Fitting an antibody to a bacterial thioredoxin-like fold

The surface this antibody covers is a patch of loops bordered by helix and strand, where exposed methionines and other greasy side chains lie among positively charged ones. It belongs to a bacterial thioredoxin-like fold domain-containing protein, possibly one domain of a longer chain. Nothing here is measured in a lab: every structure and every effect on binding comes from a computer prediction.

The target sequence is: MEIKILGTGCSNCKKLEANTKEAVKELNVDAQIIKVEDIRDIMKYGVMRTPAIVINEKVKMFGKVCTVDEIKKYISDEK

The starting antibody Fv is: VH: EVQLVESGGGLVQPGGSLRLSCAASEFTVSSYIMSWVRQAPGKGLEWVSVIGTKGKIEYADSVKGRFTISRDSSKNTLYLQMNSLRAEDTAVYYCAREGLYFFFDYWGQGTLVTVSS VL: DIQMTQPPSPLFASVGDRVTITCRASQSVGLGVAWYQQKPGKAPKLLIYKADNLQSGVPSRFSGSGSETEFTLTISSLQPDDFATYYCQQSWFGHWTFGQGTKVEIK

Predicted structure:
Amino acid sequence: MEIKILGTGCSNCKKLEANTKEAVKELNVDAQIIKVEDIRDIMKYGVMRTPAIVINEKVKMFGKVCTVDEIKKYISDEK
Amino acid sequence: EVQLVESGGGLVQPGGSLRLSCAASEFTVSSYIMSWVRQAPGKGLEWVSVIGTKGKIEYADSVKGRFTISRDSSKNTLYLQMNSLRAEDTAVYYCAREGLYFFFDYWGQGTLVTVSS
Amino acid sequence: DIQMTQPPSPLFASVGDRVTITCRASQSVGLGVAWYQQKPGKAPKLLIYKADNLQSGVPSRFSGSGSETEFTLTISSLQPDDFATYYCQQSWFGHWTFGQGTKVEIK
């Protein structure tokens, strides 16, 4: 499972990454967390804001810091 | 040069409907994130709706369920269908294009919608 | 939604003045702030994007700074063409939201 965090490295992007790591740990899933920070690469996903979370190349959310529970749901939907 | 030209504004009674158009030139509408932004007379700017490059749509809470954004690639035109109009919808409506980092780099000159008895 | 707060209008200034306009976000928006200039009867014009980047064709007397919750637009030496209303706007989090605007008027 590949989880991408789209964002330019701001504090909210770091919070989303931290919540994603916690969600992965709580679900005990085998997931690689990847940061995407180049704006042109970010915009190619079709997101309209940052930060964003992408799981297995599917955009799950953009423009907010998802909670651990929300991210766990997104991960579970991909299983 | 990039241009956006809005049309379709006018006087309409409360509860009425109006369709706004935004003709684009020098770029393809479907290749950019496009928004409607409005400004009530003497007031500030308020975002209304957006359509993304992959077709994802969002609305401001104040217009959700009443307004519909769409585009027609063959006419290179953005639309805003406005139904169940209210007095508080009275504003100049701007079509705006998003550039890098999701900021509005080009704006049309606007079209006035007046909702009054 | 993230509220963007600007100082009360109008802000009175003279040609040649250094003018600063602040904008505060109710939550962190990173660098996701732009500044727009609007003159009566005209559409807004992008001046500054991503907090401190000058848009092409905008005079160098305009500059931006800030991050997270506090942002500033500066006009280093006000010109007659600069009497206008200035809006800050965030675009990275939630819906797009604008400050209420700050009108710069002749003193």

Antibody residues carry HC or LC for heavy or light chain, numbered sequentially along each. Every trial makes one or two replacements in the best design so far, called the reference.

Does binding rise after HC E58W? No, it is predicted to stay about flat. In CDR-H2, the glutamate rests against target M48 and forms a salt bridge with target R49. Tryptophan gives up the charge pairing but lies against both residues and reaches target F62. Elsewhere, LC S91 gains a backbone hydrogen bond to R49, while HC L100 loses touch with target R40. The gains and losses may cancel, and the reference stays.

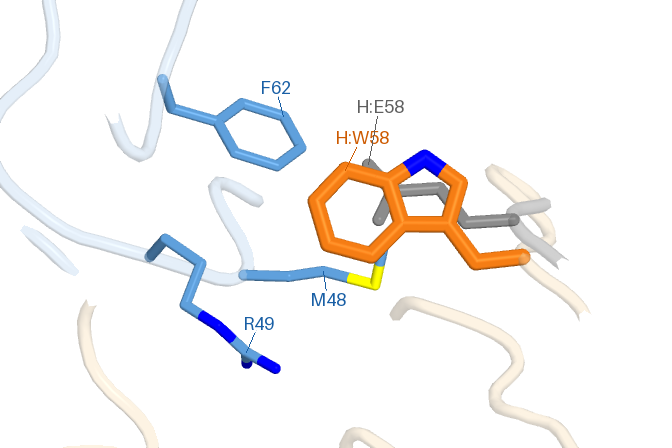
HC E58W beside target M48, R49 and F62, with the old side chain gray, the new one orange and target residues blue. Dashes in these pictures mark polar contacts in a single prediction; the discussion ignores those that don't recur across predictions.

Is binding enhanced by HC L100Y with HC Y101F? No, the model has it diminished. In the reference, these CDR-H3 neighbors meet a target helix, the leucine at R40 and the tyrosine at I39. The variant cannot be placed reliably, so either the added bulk at 100 or the missing hydroxyl at 101 could be responsible.

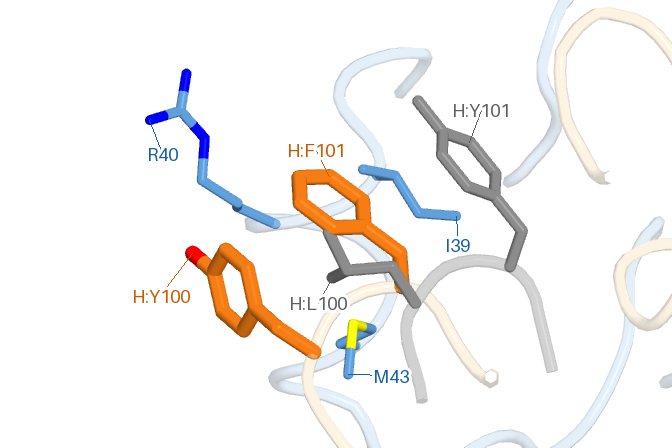
HC L100Y and HC Y101F near target I39, R40 and M43.

Which way does binding move with HC G52Y and LC S91A? Sharply downward, by prediction. The CDR-H2 glycine only grazes target M48, and the CDR-L3 serine skims M48 and R49. A large ring may not fit where glycine sat, and alanine removes a hydroxyl near the arginine. With two changes and no trustworthy complex, both ideas remain guesses.

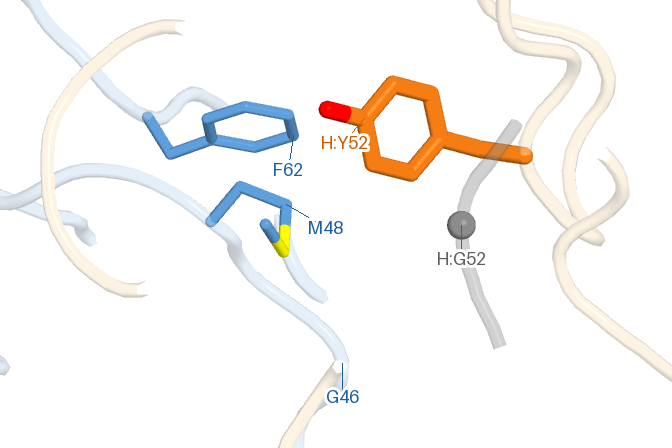
HC G52Y near target G46, M48 and F62.

Should we expect HC F102N with LC G94A to boost binding? No, expect a steep decline. HC F102, in CDR-H3, nestles against target M43, V47, M48, R49 and T50, a largely greasy site that a small polar asparagine would probably fill poorly. LC G94, in CDR-L3, uses its backbone to hydrogen bond with target R49 and G63, an approach that even a methyl group might disturb. The model finds no convincing arrangement for the variant.

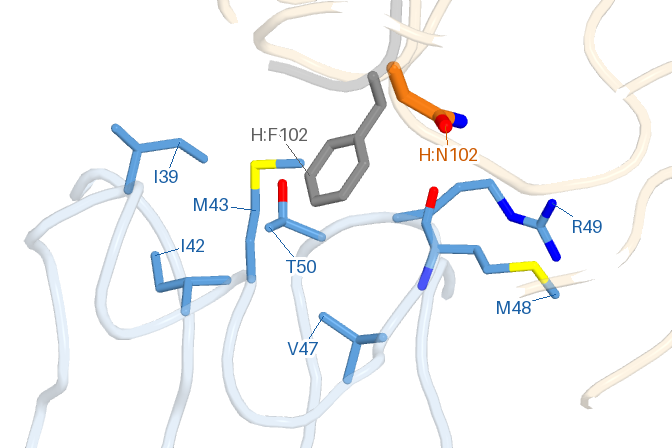
HC F102N, laid onto the reference pose, among target M43, V47, M48, R49 and T50.

Does binding rise after HC F102P alone? No, it is predicted to fall. The phenylalanine's contacts with target M43 and the loop from V47 to T50 give way to an uncertain pose. This single replacement shows that the position matters in the model. Proline lacks the broad aromatic face and also constrains the backbone, and either could hurt.

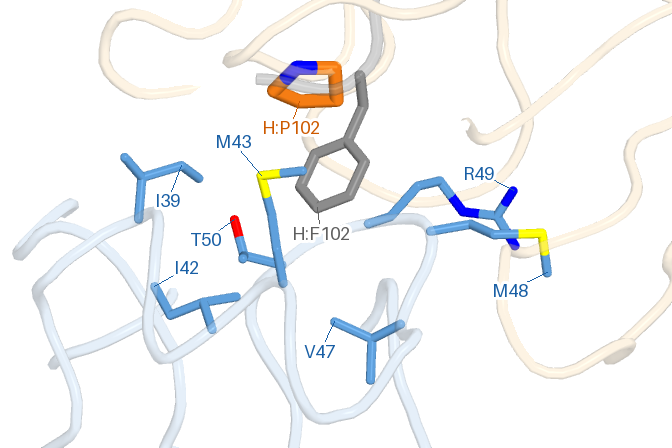
HC F102P among target M43, V47, M48, R49 and T50.

Is binding enhanced by HC F102H with LC G94N? No, predicted binding is greatly diminished. Histidine keeps a ring but is smaller and more polar, while asparagine adds a side chain where glycine lies close to target G63. No dependable complex emerges. Both variants that also change LC G94 fare worse than HC F102P, which hints that the glycine matters without isolating it.

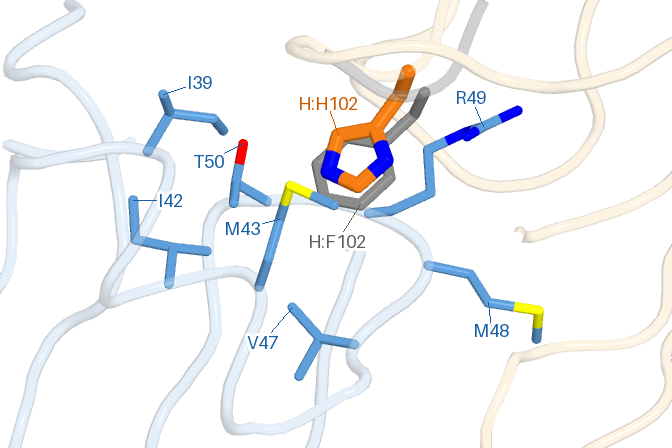
HC F102H against target M43 and the loop from V47 to T50.

In which direction do HC G99R and LC F93L take binding? A long way down, the model says. The CDR-H3 glycine just brushes target M43, and the CDR-L3 phenylalanine leans on target N12 and P51. The variant's placement is unresolved. Arginine may crowd the interface or add unwelcome positive charge, but this trial cannot separate that from the loss of the ring.

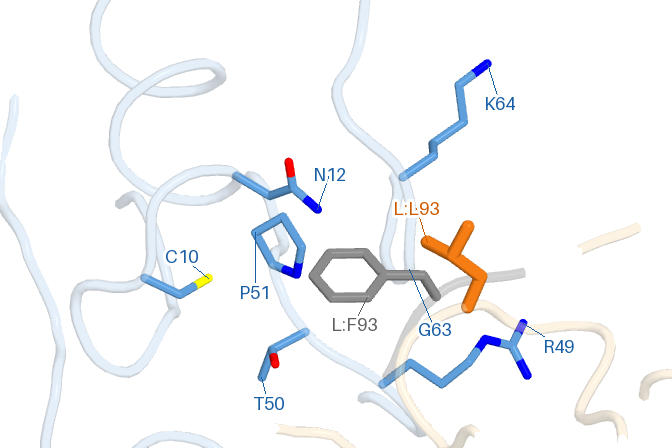
LC F93L, laid onto the reference pose, near target N12, P51 and G63.

Should we expect a boost from HC K56F with LC F93L? Yes, a boost is predicted. In CDR-H2, the lysine already lies against target M48 and F62. Phenylalanine keeps both and adds G46 and V59, plausibly a better match for this hydrophobic patch. LC L93 trades the ring's hold on target N12 and P51 for glancing contacts with them and nearby residues, including G63. The pair shares the credit and enters the reference. Since leucine is tolerated here, HC G99R looks the likelier culprit in the previous trial.

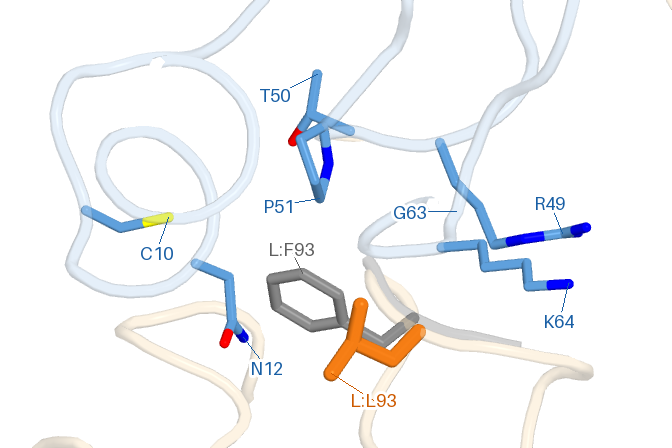
LC F93L near target N12, T50, P51, G63 and K64.

Does binding rise after LC W96V? Yes, it is predicted to rise. This CDR-L3 tryptophan presses against target M48 and R49, whereas valine only brushes R49. The contacts do not explain the gain, though a smaller side chain might let the surrounding loops settle better. Valine is carried forward.

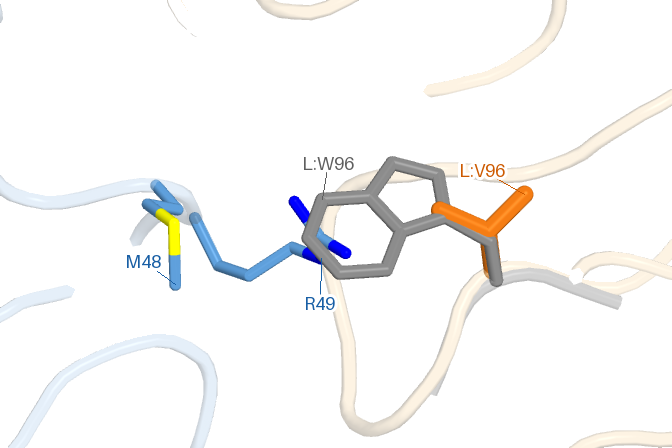
LC W96V beside target M48 and R49.

Is binding enhanced by HC E58W in this updated reference? No, it is essentially unaltered in the model. Again the salt bridge to target R49 is exchanged for ring contacts with M48, R49 and F62. This time LC L93 loses the contact with target G63 that it has in the reference. The exchange looks even, and glutamate stays.

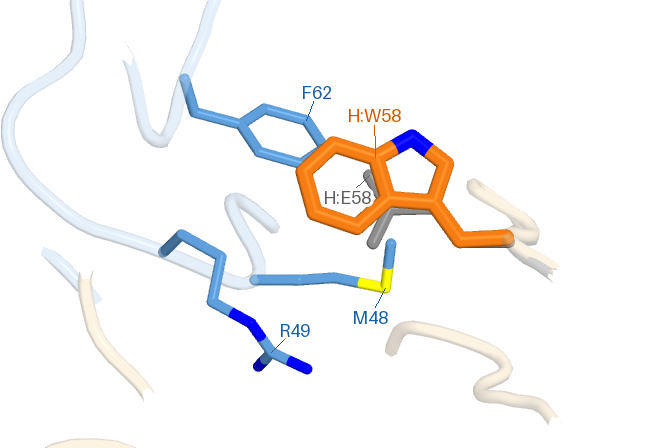
HC E58W beside target M48, R49 and F62.

Which way does binding go with HC Y101E and LC S91D? Steeply downward, according to the prediction. The tyrosine now lies against target T8 and I39, and the serine makes a backbone hydrogen bond to target R49. Acids might seem suited to a positively charged surface, but these could end up partly buried without a partner, which is costly. The variant has no reliable pose to check that against.

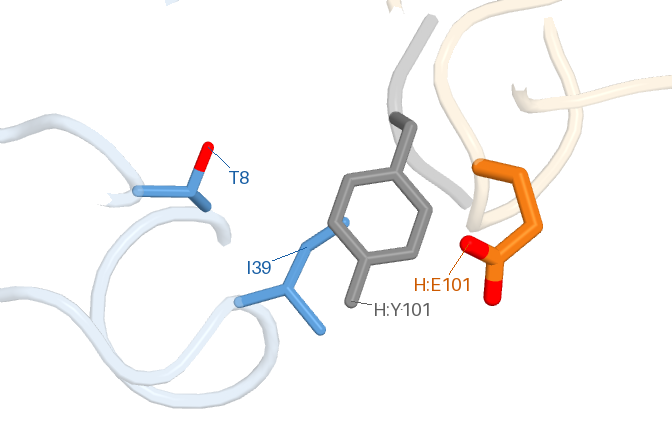
HC Y101E near target T8 and I39.

Should we expect HC I57L with HC L100I to boost binding? No, expect a decline. At 57, in CDR-H2, both side chains only graze target M48. At 100, leucine reaches target I39 and R40, while isoleucine, which branches closer to the backbone, keeps only I39. That lost contact is a plausible cause, though neither replacement is tried alone.

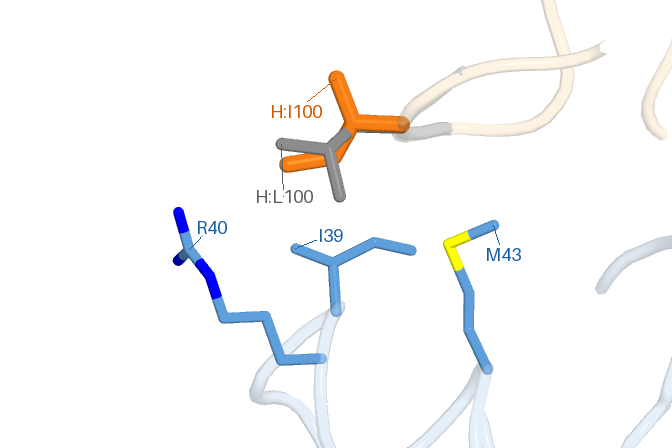
HC L100I near target I39, R40 and M43.

Does binding rise after HC E58W with LC S28D? Yes, the model has it rising. The tryptophan again covers target M48, R49 and F62 in place of the salt bridge. In CDR-L1, aspartate keeps the serine's backbone hydrogen bond to target N12 and adds a hydrogen bond to target S11, which framework residue LC E68 gives up. HC E58W alone changes little in this same reference, so the gain appears to come from LC S28D, by itself or together with the tryptophan. Both are kept.

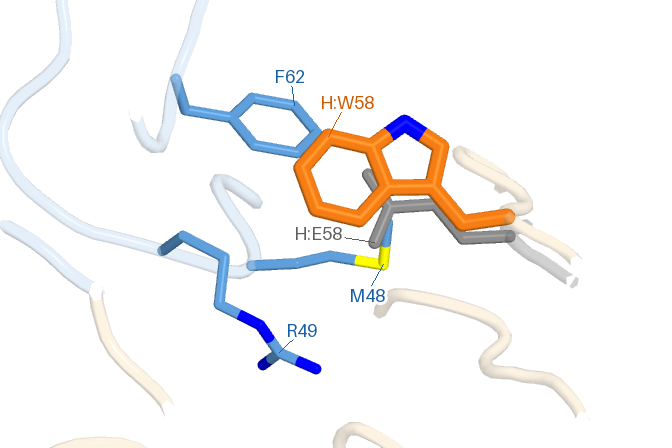
HC E58W alongside target M48, R49 and F62.

Is binding enhanced by LC L93W? No, it is predicted to be much diminished. Leucine sits against target G63, while tryptophan lies on target N12 and P51, as the original phenylalanine did. LC D28 also loses its backbone hydrogen bond to N12. The larger ring may be pushing CDR-L1 out of position.

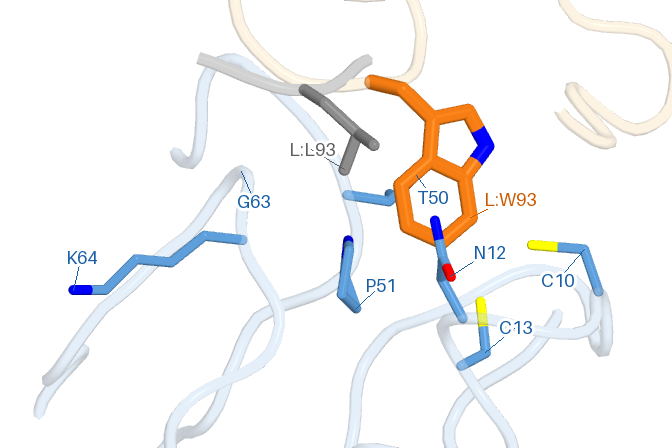
LC L93W near target N12, P51 and G63.

Where does binding go with HC V50M and LC L93K? Far downward, in the model. In CDR-H2, methionine extends the valine's contact with target M48 to R49, and LC S91 gains a hydrogen bond to that arginine. But the lysine leaves target G63 and scarcely reaches N12, HC F102 loses target V47, and LC D28 loses its backbone bond to N12. Crowding at the center or a misplaced charge could each be to blame.

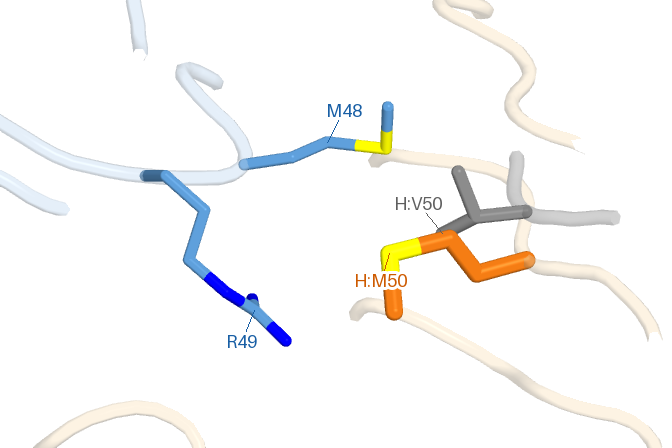
HC V50M beside target M48 and R49.

The best design overall carries HC K56F and E58W with LC S28D, F93L and W96V. It is predicted to bind far better than the start, with a confidently modelled interface.

Its sequence is: VH: EVQLVESGGGLVQPGGSLRLSCAASEFTVSSYIMSWVRQAPGKGLEWVSVIGTKGFIWYADSVKGRFTISRDSSKNTLYLQMNSLRAEDTAVYYCAREGLYFFFDYWGQGTLVTVSS VL: DIQMTQPPSPLFASVGDRVTITCRASQDVGLGVAWYQQKPGKAPKLLIYKADNLQSGVPSRFSGSGSETEFTLTISSLQPDDFATYYCQQSWLGHVTFGQGTKVEIK

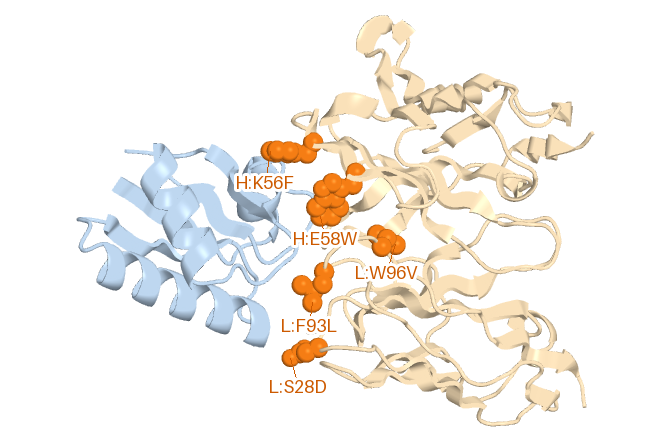
The final complex, with the target pale blue, the antibody pale orange and side chains that differ from the start as orange spheres.

The predictions favor a binder that surrounds target M48 with hydrophobic side chains: HC I33 and V50, plus aromatic rings at HC 56 and 58 that extend to target F62, although the ring at 58 is neutral alone. They favor keeping HC F102 against target M43 and the adjoining loop, with HC L100 and Y101 on target I39. Target R49 is met by a salt bridge from HC E98 and a backbone hydrogen bond from LC S91.

On the light chain, the model prefers aspartate at 28 for target S11 and N12, leucine at 93 and glycine at 94 against target G63, and valine over tryptophan at 96. It disfavors proline at HC 102 and tryptophan at LC 93. Less certainly, since the evidence comes from paired replacements, it argues against enlarging the interface glycines or putting polar or charged side chains at HC 102, acids at HC 101 and LC 91, or lysine at LC 93.